# Minibinder variants against a SWIM-type domain-containing protein

The target was a SWIM-type domain-containing protein.

Target sequence: MVKLKVSSQVRRKGYTIFKSNGVKIALETNERIHFNVKGENEEHFVIFDKKRKKFSCDCQFFALHEKPCSHIYAAYLFLKSSKRL

Starting binder: GEAILSKEELIRLIELAAEHFSDPEIARIFRENGIKIRFEGKDRVRIPISFLLQLFGKAPKKGRNPEVAEEILRRYRRQ

Folding the sequences together gives this model.
């Protein structure tokens, strides 16, 4: 089972994005799911690697820390709610 | 302009990009082109040509498969 360790702030922001319908699948391939995820001023792009069970995001937080951001957490909730994890 | 691809063709293009770009880089390219993938019916995808150019125009020339990328771009480039 995929579990993400995130701060309480990341969890709260990600939950808000998910509950506001801010997560949409843009494209799905055999190996990846690509999401558009709403941010404050723009949409961000999240990729889930199905085989490795790893998320990536185009936002600065992920680029700097390589840790799950609120956009990734929102996509994670989307997949959990859809029973795709 | 926009290219019209089958869903399978777009999937193959993304799989090719994944051979040369990391997932974070692919995500950035999607964002920089304002991803506007529009499915028209079951098997048609309308996608910006700028996305195709960004995907292959910034790839390192070494270590990529340029003949496949050139074939895809040539096939769907409208002039």
């Amino acid at each position: 089972m995929v579990k993400l360790k995130v701060s309480s702030q990341v969890r709260r922001k990600g939950y808000t994005i998910f509950k506001s319908n801010g997560v949409k699948i843009a494209l799905e391939t055999n190996e990846r799911i690509h999401f558009n995820v709403k941010g404050e001023n723009e949409e961000h792009f999240v990729i889930f690697d199905k085989k490795r069970k790893k998320f990536s995001c185009d936002c600065q937080f992920f680029a700097l820390h390589e840790k799950p951001c609120s956009h990734i957490y929102a996509a994670y909730l989307f997949l959990k709610s859809s029973k795709r994890l | 302009g926009e290219a019209i691809l089958s869903k399978e063709e777009l999937i193959r293009l993304i799989e090719l990009a994944a051979e040369h770009f990391s997932d974070p880089e692919i995500a950035r390219i999607f964002r920089e082109n304002g991803i506007k993938i529009r499915f028209e019916g079951k098997d048609r995808v309308r996608i910006p040509i700028s996305f195709l150019l960004q995907l292959f125009g910034k790839a390192p020339k070494k270590g990529r498969n340029p003949e496949v990328a050139e074939e895809i771009l040539r096939r769907y480039r409208r002039q």

All structures and binding outcomes described here were predicted from models of the complex, not measured.

## G to E at position 41

This replacement weakened the modelled interaction. The binder's G41, in a loop, had no steady target contact, and the variant could not be placed confidently. The contacts did not explain the loss.

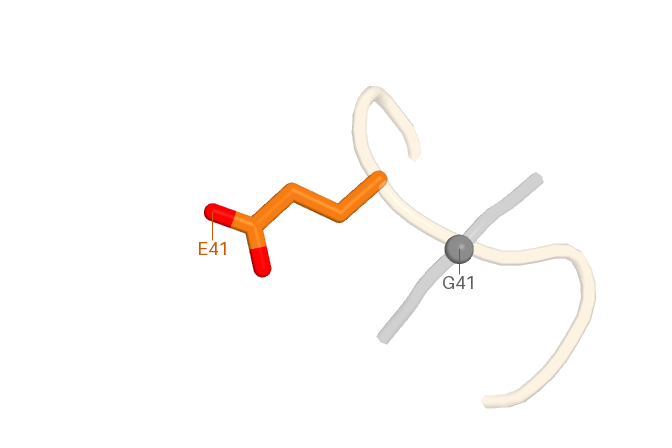
G to E at position 41, overlaid on the earlier pose with no target residue near enough to draw; close-ups show old side chains gray, new ones orange and target residues blue. Only one of the repeated predictions is pictured each time, with dashes for its possible hydrogen bonds; only those that persist from model to model count as bonds in the text.

## I to N at position 11, D to V at 23, P to A at 24

Together, these replacements ranked far lower, leaving no reliable pose. Binder I11 had rested on target T29, D23 had formed a salt bridge with target R32 and touched I47, and P24 had met target S56 and F62. No single replacement could be blamed.

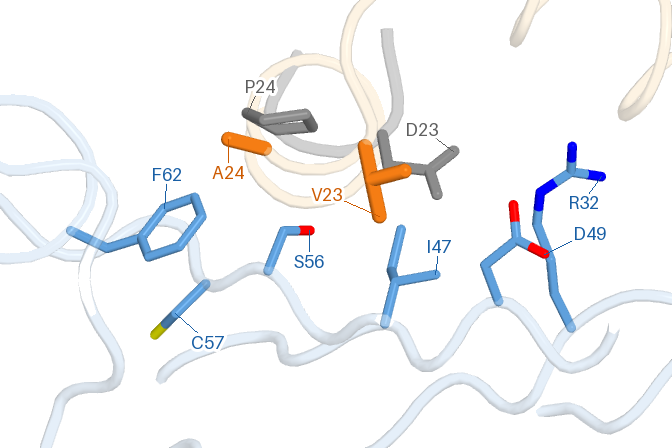
The replacements at positions 23 and 24, with target R32, I47, D49, S56, C57 and F62.

## I to R at position 11, I to V at 26, F to H at 39

The modelled interaction became much weaker, and its geometry uncertain. The original side chains had packed against target T29, I47 and L27, respectively. Making three hydrophobic residues more polar or smaller at once probably removed too much nonpolar contact.

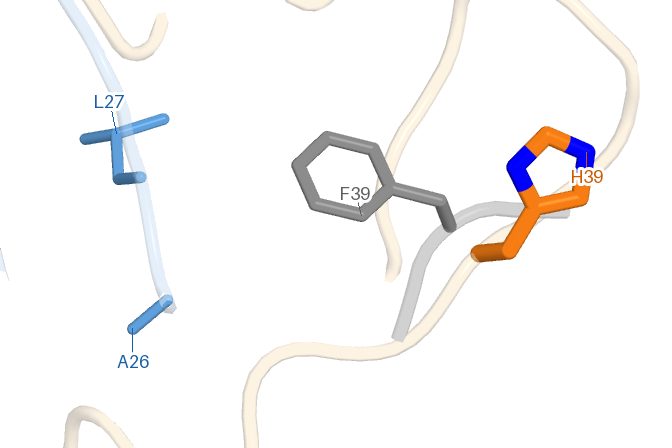
F to H at position 39, overlaid on the earlier pose beside target A26 and L27.

## R to K at position 31

This conservative replacement was expected to hurt binding. Binder R31, in helix 2, had formed a salt bridge with target E42 and touched D58; the lysine variant had no dependable placement. Charge alone seemed insufficient, perhaps because arginine reaches farther and offers more hydrogen bond donors.

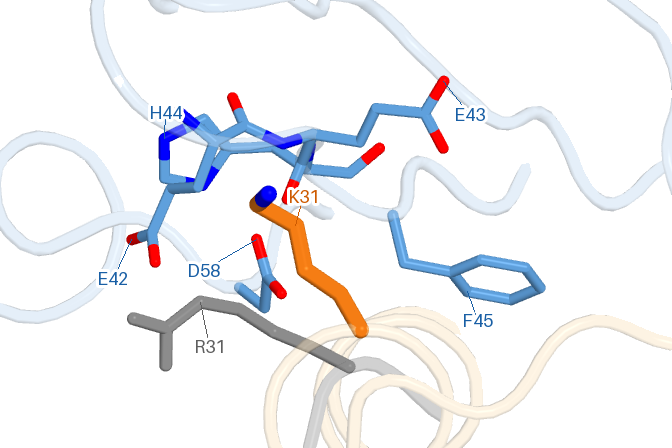
R to K at position 31, overlaid on the earlier pose near target E42, F45 and D58.

## L to E at position 10

With glutamate here, the variant ranked far lower and its pose was unresolved. The binder's L10, in helix 1, had lain against target L27, a greasy partner likely to suit a carboxylate poorly.

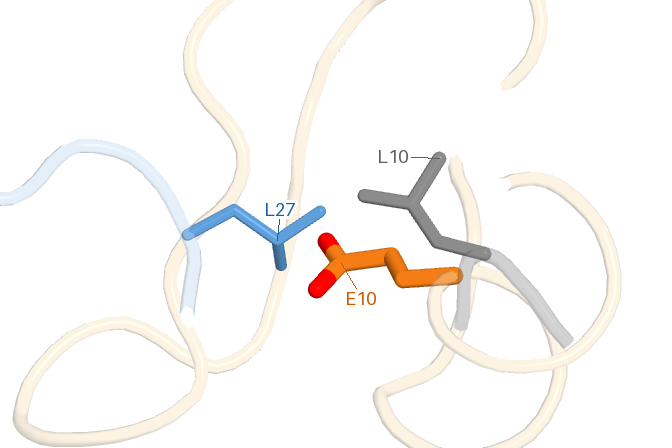
L to E at position 10, overlaid on the earlier pose beside target L27.

## D to L at position 23

Leucine sharply weakened the modelled interaction, and no trustworthy pose emerged. Although binder D23 sat near the like-charged target D49, its salt bridge with target R32 apparently outweighed any repulsion. Leucine cannot form that bridge.

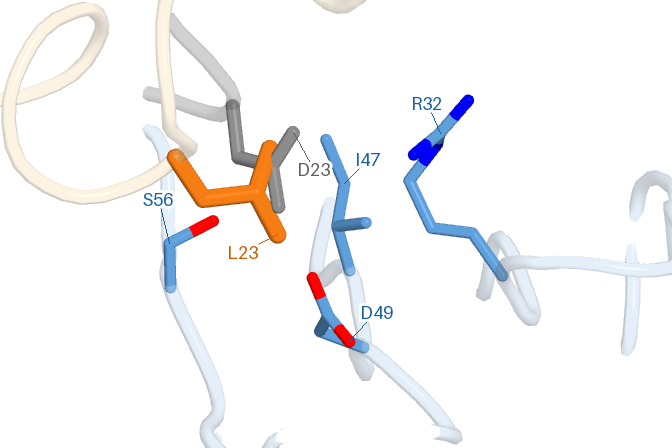
D to L at position 23, with target R32, I47, D49 and S56.

## L to D at position 10

Aspartate was expected to hurt binding severely. The leucine's contact with target L27 gave way to an uncertain pose. Aspartate is short, charged and a poor helix former, any of which could have mattered.

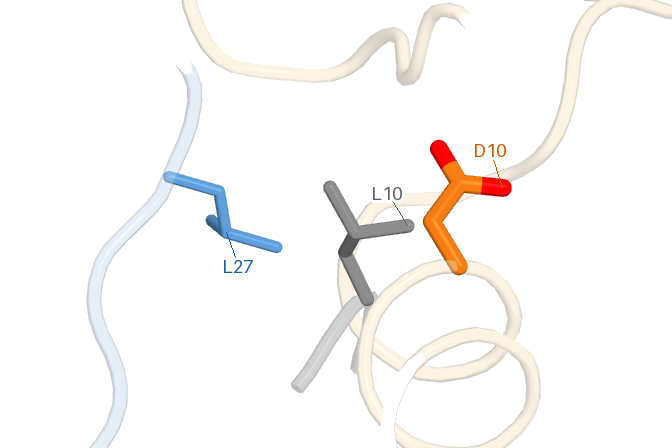
L to D at position 10, with target L27.

## P to L at position 24

This variant ranked far below the working design and could not be positioned with confidence. Binder P24 had touched target S56 and F62. Its compact, rigid ring may have shaped helix 2 in a way that leucine could not.

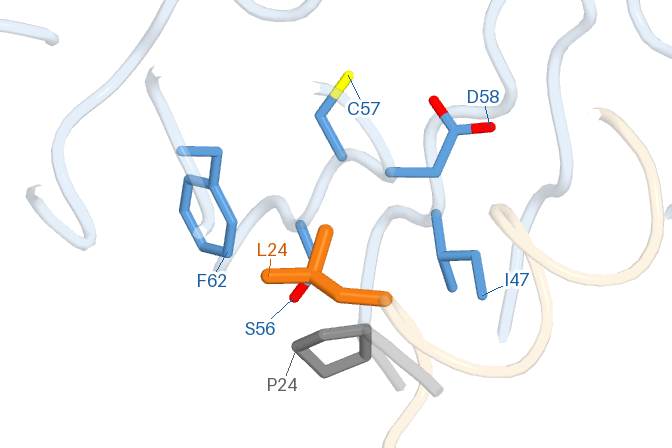
P to L at position 24, overlaid on the earlier pose near target S56, D58 and F62.

## L to T at position 10

Threonine weakened the modelled interaction, though less than either acid had. The pose was again unreliable. All three results suggested that covering target L27 called for a sizeable nonpolar side chain. The starting binder remained the working design.

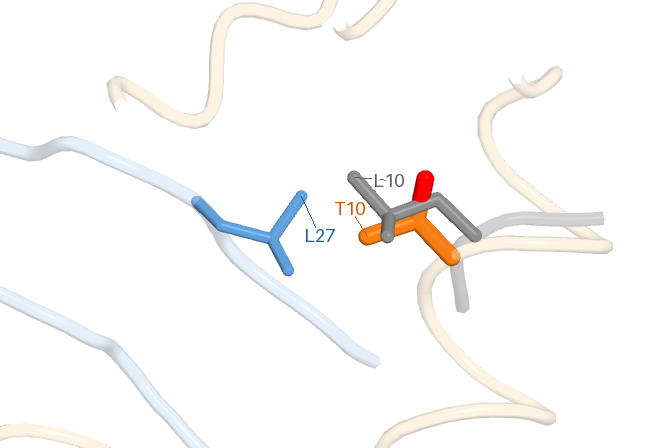
L to T at position 10, overlaid on the earlier pose beside target L27.

## I to M at position 14

Methionine made the modelled interaction much stronger. Binder I14, in helix 1, had touched only target L27; M14 kept that contact and reached target H34. Elsewhere, binder E15 met target T29, I37 met target F45, and R31 hydrogen-bonded to the backbone of target D58, while binder A27 lost target I47. The longer, flexible side chain may have let the binder settle more closely. This variant became the working design.

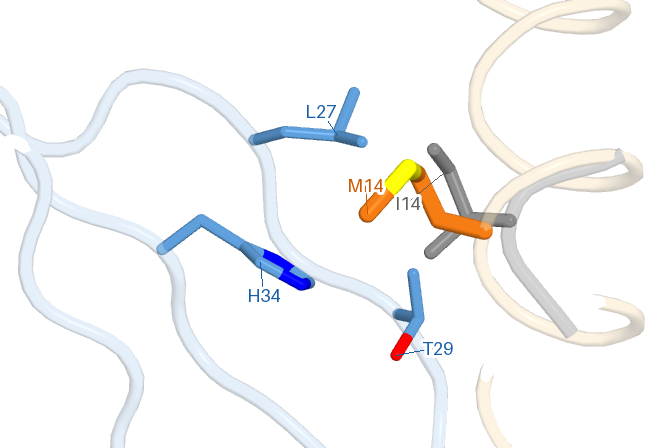
I to M at position 14, with target L27, T29 and H34.

## K to Y at position 36

The tyrosine variant ranked lower. Binder K36, in a loop, had hydrogen-bonded to the backbone of target E43, whereas Y36 merely rested against that residue. Binder R31 also lost its backbone bond to target D58, and F39 left target L27, suggesting that the ring disturbed the wider fit.

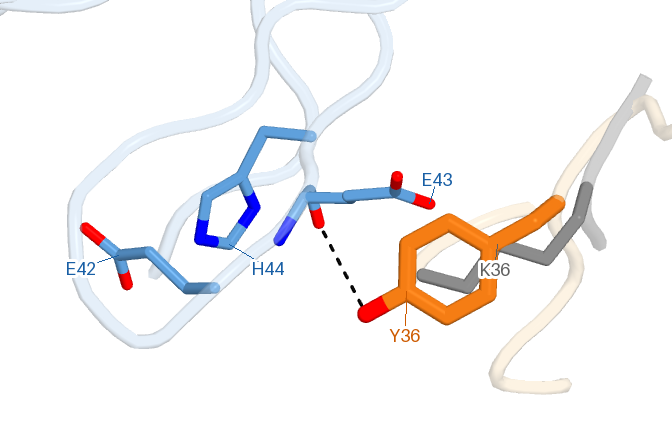
K to Y at position 36, with target E42, E43 and H44.

## E to D at position 15, F to Q at 30, G to E at 41

This combination was expected to hurt binding. Binder D15 hydrogen-bonded to target T29, which E15 had only touched. Q30 stayed on target F45 but lacked the former aromatic ring, E41 made no lasting contact, and F39 gained target A26. The replacement at 41 had already ranked lower alone, but the three effects could not be separated here.

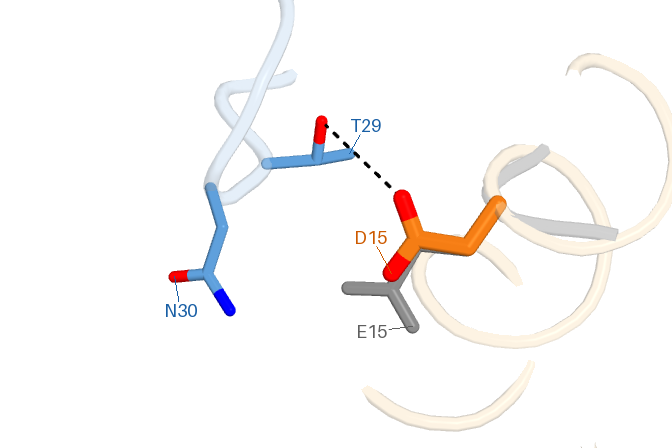
E to D at position 15, with target T29 and N30.

## F to L at position 39

The modelled interaction weakened with leucine. Binder F39, in a loop, had packed against target L27, while L39 only grazed target A26. The smaller side chain probably could not span the gap.

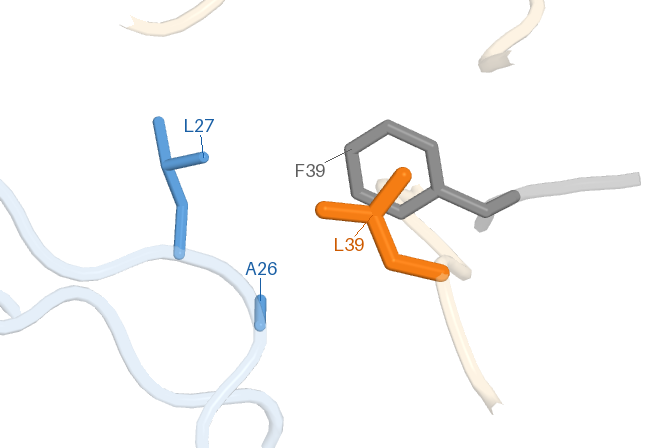
F to L at position 39, with target A26 and L27.

## A to L at position 27, F to Y at 30, R to H at 64

These replacements ranked higher and were carried forward. In helix 2, binder A27 had touched only target D58, whereas the leucine contacted target F45, I47, S56, C57 and D58, apparently filling spare room. Binder Y30 retained target F45 and added packing and a hydrogen bond with target H34. Loop position 64 made no steady contact before or after.

Binder E15 also gained a hydrogen bond to the backbone of target N30, and I35 met target F45. Binder P24 lost target F62, and the backbone hydrogen bonds joining binder R31 to target D58 and binder I37 to target N36 disappeared. Positions 27 and 30 both offered plausible explanations, but neither replacement was tested alone.

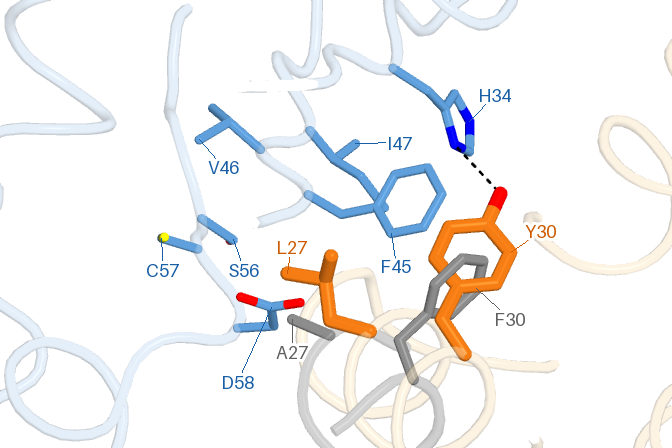
A to L at position 27 and F to Y at 30, with target H34, F45, I47, S56, C57 and D58.

## I to A at position 11

Alanine greatly weakened the modelled interaction. Binder I11, in helix 1, had covered target L27 and T29, but A11 only brushed these and E28. The methyl group was probably too small, and a new contact between binder F39 and target A26 did not compensate.

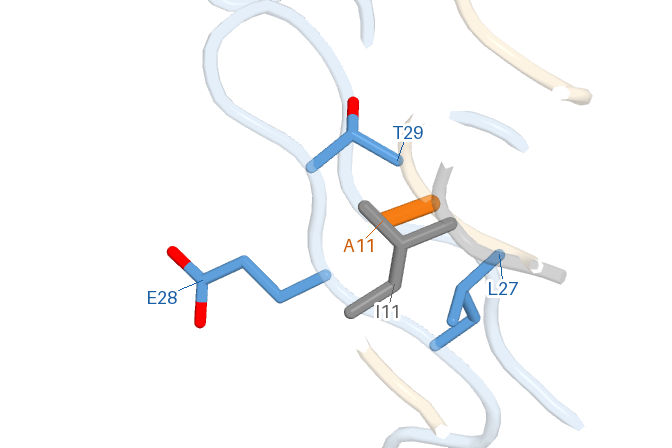
I to A at position 11, with target L27, E28 and T29.

## M to L at position 14

Leucine ranked below methionine. Both touched target L27, M14 no longer reaching target H34 in the working design, and binder I37 regained its backbone bond to target N36. The contacts left the decline unexplained, although the preference over both leucine and isoleucine suggested that an unbranched chain fitted better.

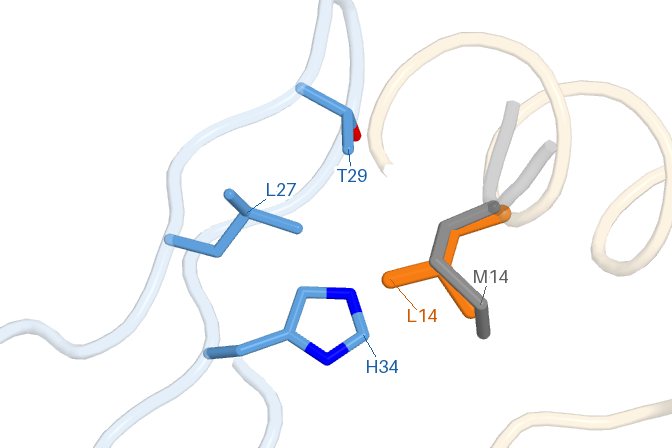
M to L at position 14, with target L27, T29 and H34.

## I to V at position 35

This replacement was expected to help binding and was kept. Binder I35, in a loop, had packed on target F45, which V35 scarcely reached, while binder I37 recovered its backbone hydrogen bond to target N36. The smaller residue may have eased the loop's fit. That bond alone was an incomplete explanation, since it had also returned in the preceding variant.

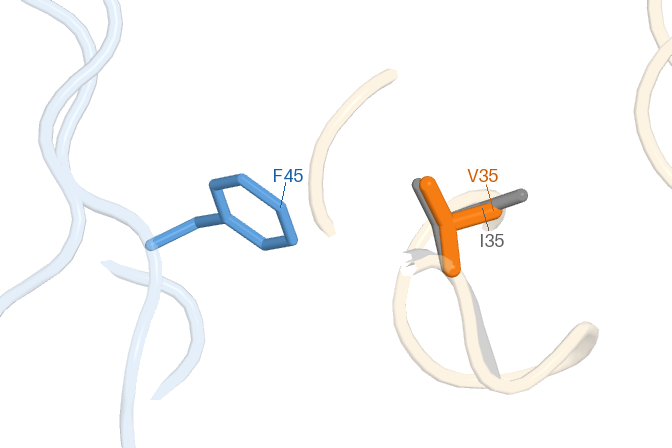
I to V at position 35, with target F45.

## Final design

The best design ranked far above the start and had a confidently predicted interface. It carried I to M at position 14, A to L at 27, F to Y at 30, I to V at 35 and R to H at 64.

Final sequence: GEAILSKEELIRLMELAAEHFSDPEILRIYRENGVKIRFEGKDRVRIPISFLLQLFGKAPKKGHNPEVAEEILRRYRRQ

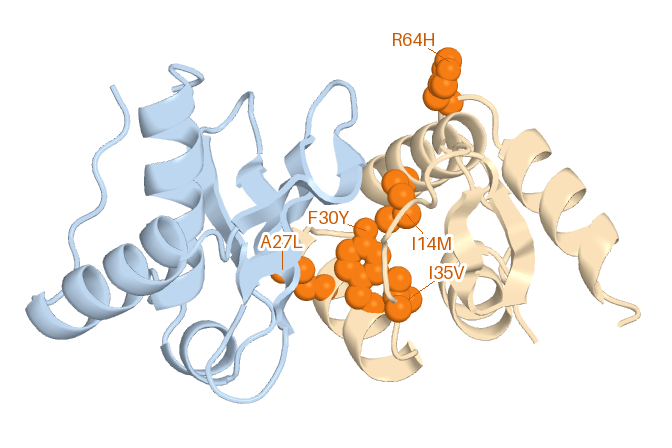
The final complex, with the target pale blue, the binder pale orange and side chains differing from the start as orange spheres.

## What the predictions favored

The predictions favored hydrophobic coverage of two areas on the target's strands. Target L27 was covered by binder L10, I11, M14 and F39, with the clearest gain from methionine at 14. Target F45 and I47 were covered by binder I26, L27, Y30 and I37, with the tyrosine also hydrogen-bonding to target H34. Leucine at 27 and tyrosine at 30 were supported only as part of a combination.

Polar contacts completed the interface. Binder D23, R31 and R38 formed salt bridges with target R32, E42 and E43, respectively, and binder E15 and the backbone of I37 hydrogen-bonded to target N30 and N36. The models preferred keeping aspartate at 23, proline at 24, arginine at 31, lysine at 36 and glycine at 41, and favored valine over isoleucine at 35.

They disfavored acidic or small polar residues at binder position 10, smaller side chains at 11 and 39, branched ones at 14, and the loss or shortening of the salt-bridging side chains at 23 and 31.